The nanobody covered an acidic surface of its target, a predicted proline hydroxylase from Neisseria, where strands and neighbouring loops displayed carboxylates among aromatic and aliphatic side chains. All structures and binding outcomes here were computed, and none came from an assay.

Target sequence: MKINTNNIQCNKIPFPHAFSKNFLDGQQAKDILEWLEIAPWHLTVTDFYSQYEFLLDIQNVPKNLQFLISDETKQRLKNLMENLFSCRLKDTVEIVAHRLLDNQIIKIHNDYIEEADFEAESHRLLIQLNHGWSADNGGYLMIFNSKNPQDIANIILPEHRSMFAFEISKESHHAVSKIYSGCRYTLIFNFYRII

Starting nanobody: EVQLVESGGGLVQPGGSLTLSCAASGSLNRPRIMAWYRQAPGKKRELVAGIRASGLIKYMDSVKGRFTISRDNAKNSVYLQMNSLRAEDTAVYYCAALELSWRKYTQENFYWGQGTLVTVSS

In silico complex, binder last:
Amino acid sequence: MKINTNNIQCNKIPFPHAFSKNFLDGQQAKDILEWLEIAPWHLTVTDFYSQYEFLLDIQNVPKNLQFLISDETKQRLKNLMENLFSCRLKDTVEIVAHRLLDNQIIKIHNDYIEEADFEAESHRLLIQLNHGWSADNGGYLMIFNSKNPQDIANIILPEHRSMFAFEISKESHHAVSKIYSGCRYTLIFNFYRII
Amino acid sequence: EVQLVESGGGLVQPGGSLTLSCAASGSLNRPRIMAWYRQAPGKKRELVAGIRASGLIKYMDSVKGRFTISRDNAKNSVYLQMNSLRAEDTAVYYCAALELSWRKYTQENFYWGQGTLVTVSS
């Protein structure tokens, strides 16, 4: 995976997160987006969102894009996340693709899961694959100071090739605003903290 | 809509072996987690082994080294190879699955099979 790490903005407020434009190589982003337009999407509906998603694995990732699930890519992103958040992460990386369509929304949530029988994700890295995305499309990543949806801290356009990463906690309140037009694609890399 | 079907339970002598199988059917998206739980009479249901789509595995301490979990992502199937069986392994064994998009890892959010009885007795 070809990434640019020179211009990553890190913030600790309202929760630890990082953002970068032009993070993913332009040609790789183009090739991935072309695949996502024909990928094996599955619709999921919950109390607070409807979206399309699938897990990336060797069976569903095209041969020319299998670098996405390679140990080299996983290790490189793990090391980046360890540096950004001053933490240690397990070698396990789970990769999911998301698609949001017209009128779909993700209501405010924090992704925090109290551990029971299984370890929960501790950190996420998102790569946006949204060529030509503008304000009129909607689908903003919204960050909140609290669980109150009026308490907006930041609004981030899901620009093509951009990256957003964060530490999952009870404070990591975020949402995706309504999609008015277009297909909003995101690759999500899930990480697990070493306790 | 989604059904999990266990097979492979039965009566076996101490020190014996069994293989449990579970297949998911219906519109189940590739599960994030597939697992085996068990419930002995008078006890709470407990995790035996779990496996993520990534291959990350968790075992309860008492079965470590004796049981092996594996999964076939293409078939949404999970298997439990049980070796060196003991009387205390006697229980109803349940297959469980957590859908990819499900964000809570608690037992209430899992799909459950009907269970298969394993009896370890001489």

Numbering ran sequentially along each chain, not by an antibody scheme. Each candidate was made from the incumbent, the best design so far.

## Candidate 1: R103Y

Arg103, in the binder's CDR3, only grazed target Ile113. With R103Y, the nanobody was predicted to bind about as strongly, and the incumbent stayed. Tyrosine rested against target Phe48, but binder Tyr105 lost target Ala120, suggesting an even trade.

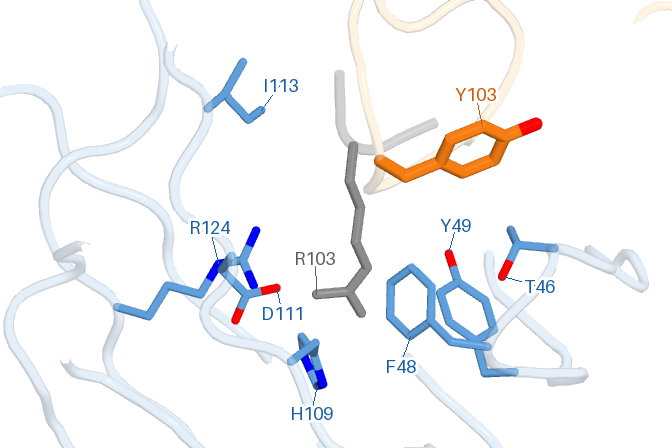
R103Y near target Phe48 and Ile113, with the old side chain gray, the new one orange and target residues blue. Here and below, any dashes link polar atoms that lie close in one sampled model; some don't hold up in repeat predictions, and the text doesn't count them.

## Candidate 2: S54M

Ser54, in CDR2, lay against target Glu94 and hydrogen-bonded to it. The S54M variant showed modelled binding on par with the incumbent and was not kept. Methionine retained the packing without the hydrogen bond, which was probably dispensable.

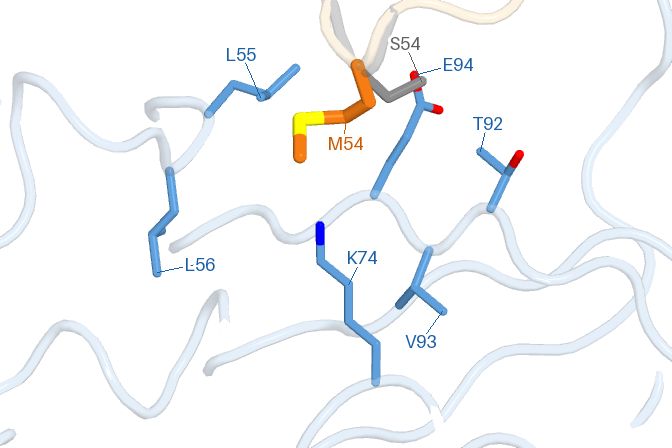
S54M beside target Thr92 and Glu94.

## Candidate 3: S101G

Ser101, in CDR3, leaned on target Thr44. The predicted outcome of S101G was a gain, making this the incumbent. Glycine merely brushed target Thr44, Tyr49 and Glu53, while binder Tyr105 reached target Phe118. A more flexible backbone may have let the loop settle.

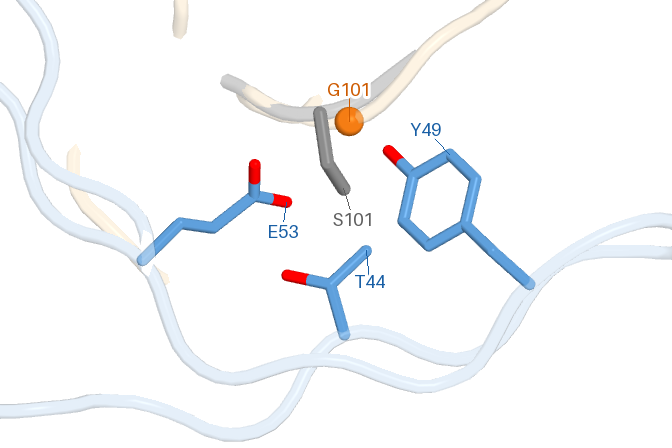
S101G near target Thr44, Tyr49 and Glu53.

## Candidate 4: N29D and G50A

Asn29 in CDR1 contacted target His42, and Gly50 in CDR2 skimmed target Phe118. The double mutant was expected to bind less avidly than the incumbent and was dropped. Ala50 packed against Phe118, but Asp29 had no lasting partner. Losing His42, adding negative charge or crowding Phe118 could each have outweighed contacts gained elsewhere.

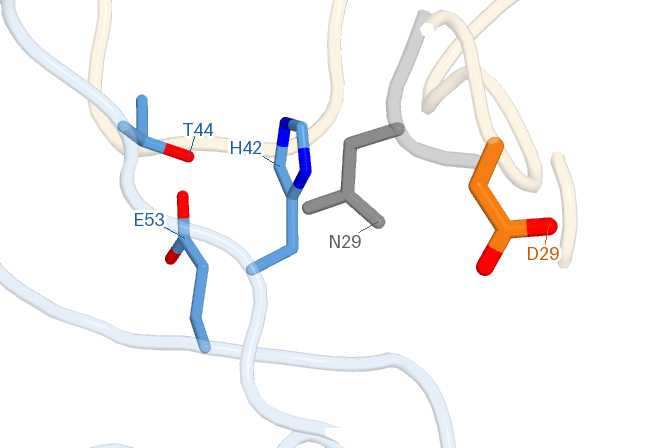
N29D near target His42, Thr44 and Glu53.

## Candidate 5: S54Y and K58R

In CDR2, Ser54 touched target Glu94, and Lys58 hydrogen-bonded to the backbone of target Asp117. Against the incumbent, this pair was computed to be worse and was set aside. Yet Arg58 kept that bond, while Tyr54 packed against target Leu55 and Glu94 and bonded to the target backbone at Leu56 and Ile95. The contacts did not explain the loss.

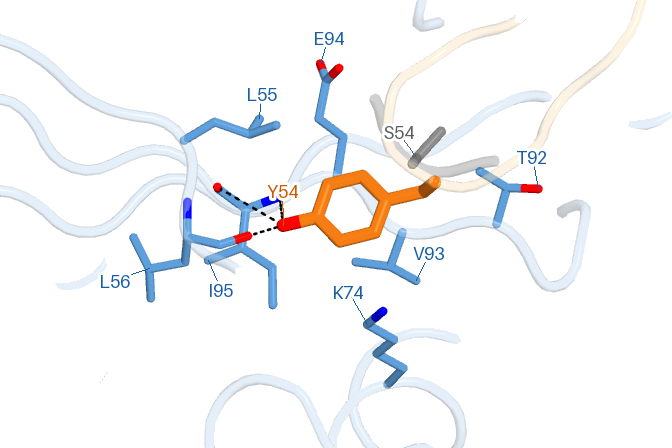
S54Y among target Leu55, Leu56, Glu94 and Ile95.

## Candidate 6: W102L and Y105M

In CDR3, Trp102 grazed target Tyr49, while Tyr105 lay along the target loop from Ile113 to Ala120 and hydrogen-bonded to Asp117 and Glu121. Both were replaced. The predicted grip remained much as it was, so the incumbent stood. Leu102 engaged target Phe48 and Tyr49, perhaps compensating for Met105, which reached only target Ile113 and Ala120.

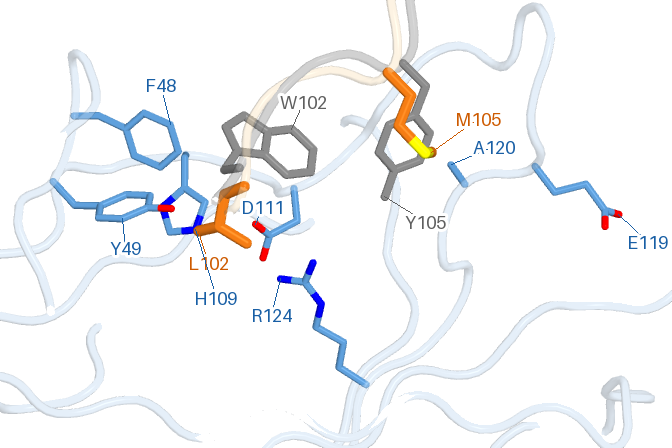
W102L and Y105M near target Phe48, Tyr49 and Ala120.

## Candidate 7: R52S and W102E

Arg52, in CDR2, packed against target Tyr192 and hydrogen-bonded to it and to the Glu119 backbone. Binder Trp102 lightly touched target Tyr49. With both changes, the nanobody was predicted to bind far less strongly, and neither was kept. No reliable binding geometry emerged. Removing the arginine's contacts and adding a carboxylate near an acidic surface were both plausible causes.

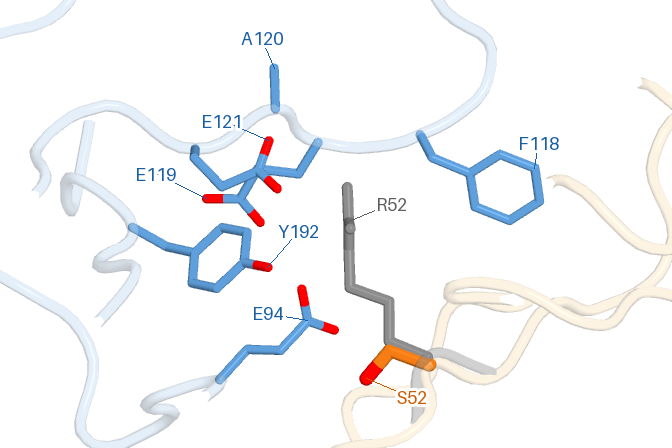
R52S, laid onto the earlier design's pose, near target Glu119 and Tyr192.

## Candidate 8: G50D

Binder Gly50 made only glancing contact with target Phe118. The G50D variant showed far weaker computed binding than the incumbent and was discarded. It could not be placed on the target with confidence. Aspartate probably forced bulk and charge against Phe118, close to the like charge of target Asp117.

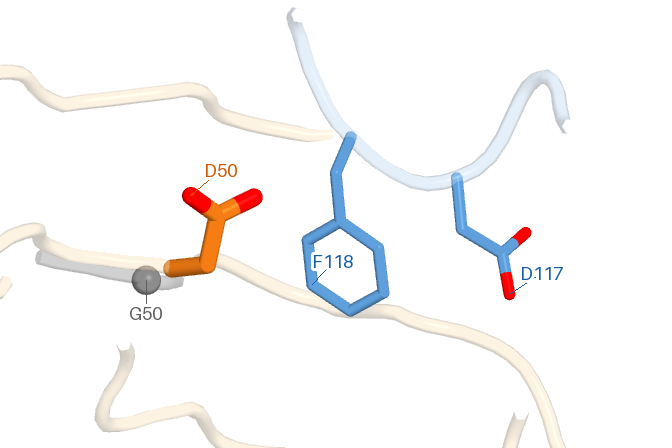
G50D beside target Asp117 and Phe118.

## Candidate 9: L28T and S54V

Leu28, in CDR1, had no consistent target contact, and binder Ser54 rested on target Glu94. The predicted outcome was a gain, and the pair entered the incumbent. Thr28 brushed target His42, Val54 spanned target Thr92 and Glu94, and binder Arg32 added packing against Glu94. A snugger fit there may have helped, although neither change was tested alone.

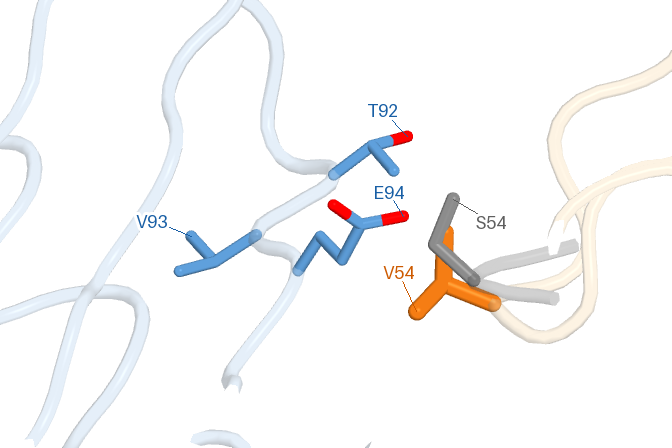
S54V beside target Thr92, Val93 and Glu94.

## Candidate 10: L100K

Leu100, in CDR3, nestled among target Glu53, Phe54, Leu55 and Val96. The L100K mutant was expected to bind far less avidly than the incumbent and was rejected. Lysine scarcely reached Glu53, and binder Trp102 lost contacts with target Phe48 and Tyr49. This largely nonpolar strand patch apparently could not accommodate the charge.

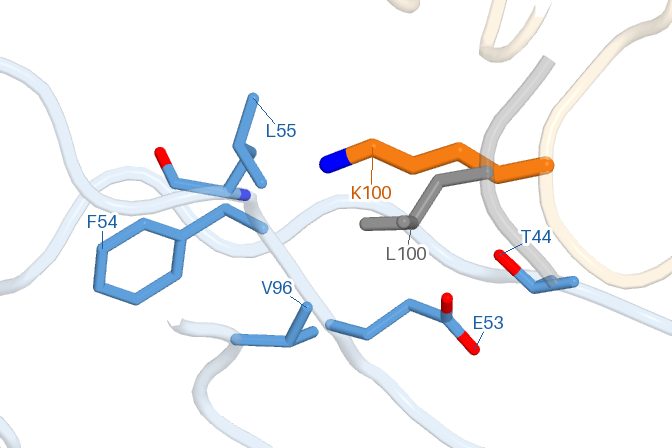
L100K near target Glu53, Phe54, Leu55 and Val96.

## Candidate 11: V54H and K58F

Binder Val54 touched target Thr92 and Glu94, while binder Lys58 held target Asp117. Relative to the incumbent, the pair was modelled as worse and went no further. His54 hydrogen-bonded to the target backbone at Leu56 and Ile95, but Phe58 found no stable partner. Losing the lysine's hold may have mattered, as may placing a rigid ring at position 54.

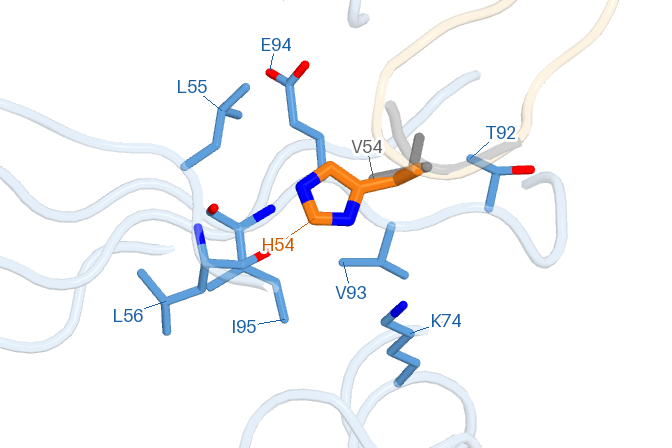
V54H among target Leu56, Glu94 and Ile95.

## Candidate 12: L56I and L100I

The binder's Leu56 skimmed target Thr92 and Glu119, and its Leu100 filled the patch around target Phe54. Both became isoleucine. The predicted grip loosened, and the incumbent remained. Ile56 packed against target Thr92 and Tyr192, and Ile100 kept the leucine's partners, so the contacts offered no explanation. Branching nearer the backbone may have fitted poorly at either site.

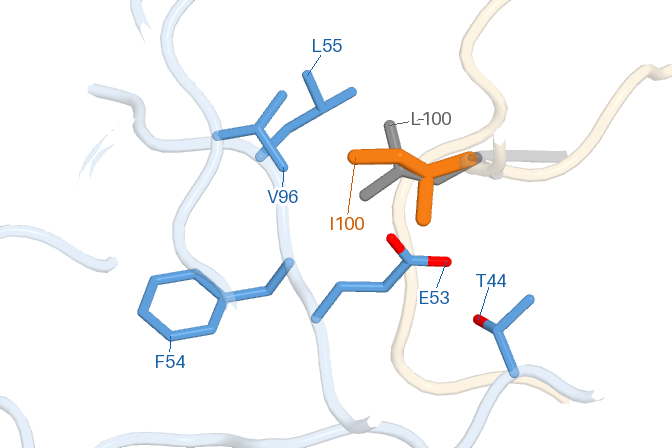
L100I near target Glu53, Phe54, Leu55 and Val96.

## Candidate 13: R52Y and V54A

Binder Arg52 contacted target Tyr192 and the Glu119 backbone, while binder Val54 lay across target Thr92 and Glu94. With these changes, the nanobody was predicted to bind more strongly and became the incumbent. Tyr52 preserved the arginine's contacts and added target Phe118, while Ala54 retained Glu94. Aromatic packing was a plausible benefit, but the two effects could not be separated.

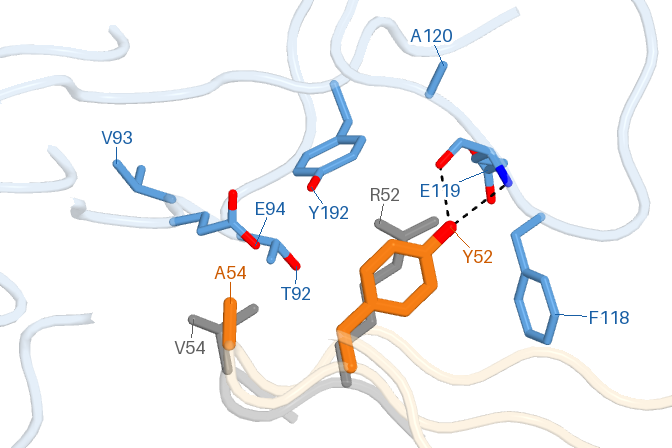
R52Y and V54A near target Glu94, Phe118, Glu119 and Tyr192.

## Candidate 14: Y52T

Binder Tyr52 packed against target Phe118 and Tyr192 and hydrogen-bonded to the Glu119 backbone. The Y52T variant showed far weaker predicted binding, so tyrosine stayed. Threonine made no sustained contact, and binder Tyr37 and Tyr105 lost packing along target Asp117 to Glu119. The side chain was probably too short to support this region.

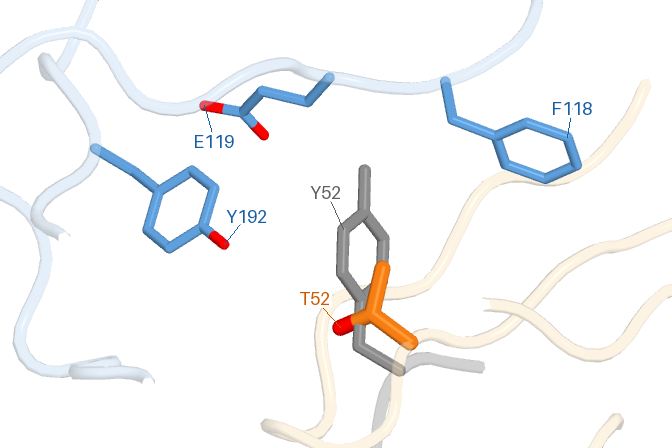
Y52T near target Phe118, Glu119 and Tyr192.

## Candidate 15: R30I

Arg30, in CDR1, formed a salt bridge with target Asp57. The computed outcome of R30I was a gain over the incumbent, and it was kept. Isoleucine packed against target Leu55, Asp57 and Gln59, while the binder's framework Asn73 hydrogen-bonded to Asp57. Broader packing and a substitute polar partner seemingly outweighed the lost salt bridge.

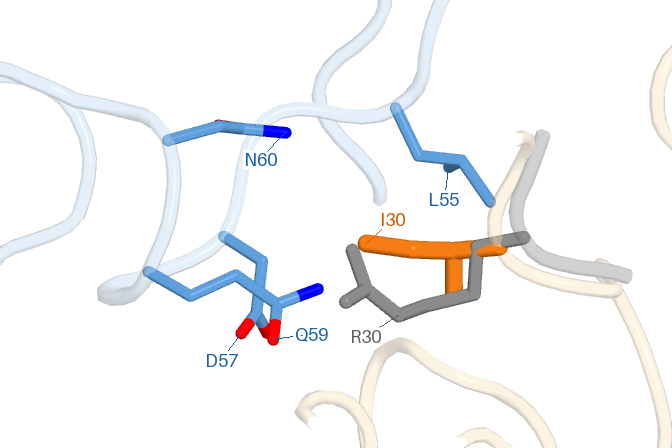
R30I beside target Leu55, Asp57 and Gln59.

## The resulting design

The best design was candidate 15, which differed from the start by L28T, R30I, R52Y, S54A and S101G. It was predicted to bind far better than the start, through a confidently modelled interface.

Final nanobody: EVQLVESGGGLVQPGGSLTLSCAASGSTNIPRIMAWYRQAPGKKRELVAGIYAAGLIKYMDSVKGRFTISRDNAKNSVYLQMNSLRAEDTAVYYCAALELGWRKYTQENFYWGQGTLVTVSS

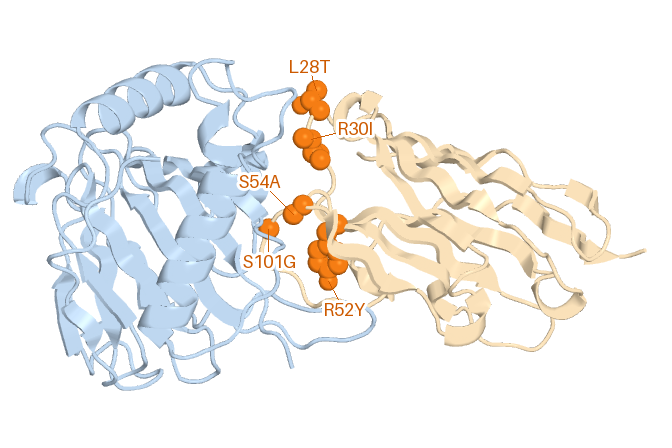
The final complex, with the target pale blue, the binder pale orange and side chains that differ from the start as orange spheres.

The predictions favored a binder with leucine at 100 on the target's nonpolar strand patch, and a long, hydrogen-bonding side chain at 52, tyrosine in the best design, reaching target Glu119 and Tyr192. Binder Ile33, Tyr37, Leu47, Lys58, Tyr105 and Phe110 surrounded the target's Asp117 and Phe118, while binder Arg32 paired with target Glu94 and Glu121. Isoleucine was preferred at binder position 30 and glycine at 101, and valine or alanine at 54 accompanied gains.

The predictions most clearly disfavored lysine at 100, aspartate at 50 and short side chains at 52. Paired changes gave less certain warnings against rings at 54, replacing Lys58 and adding further negative charge opposite this acidic surface.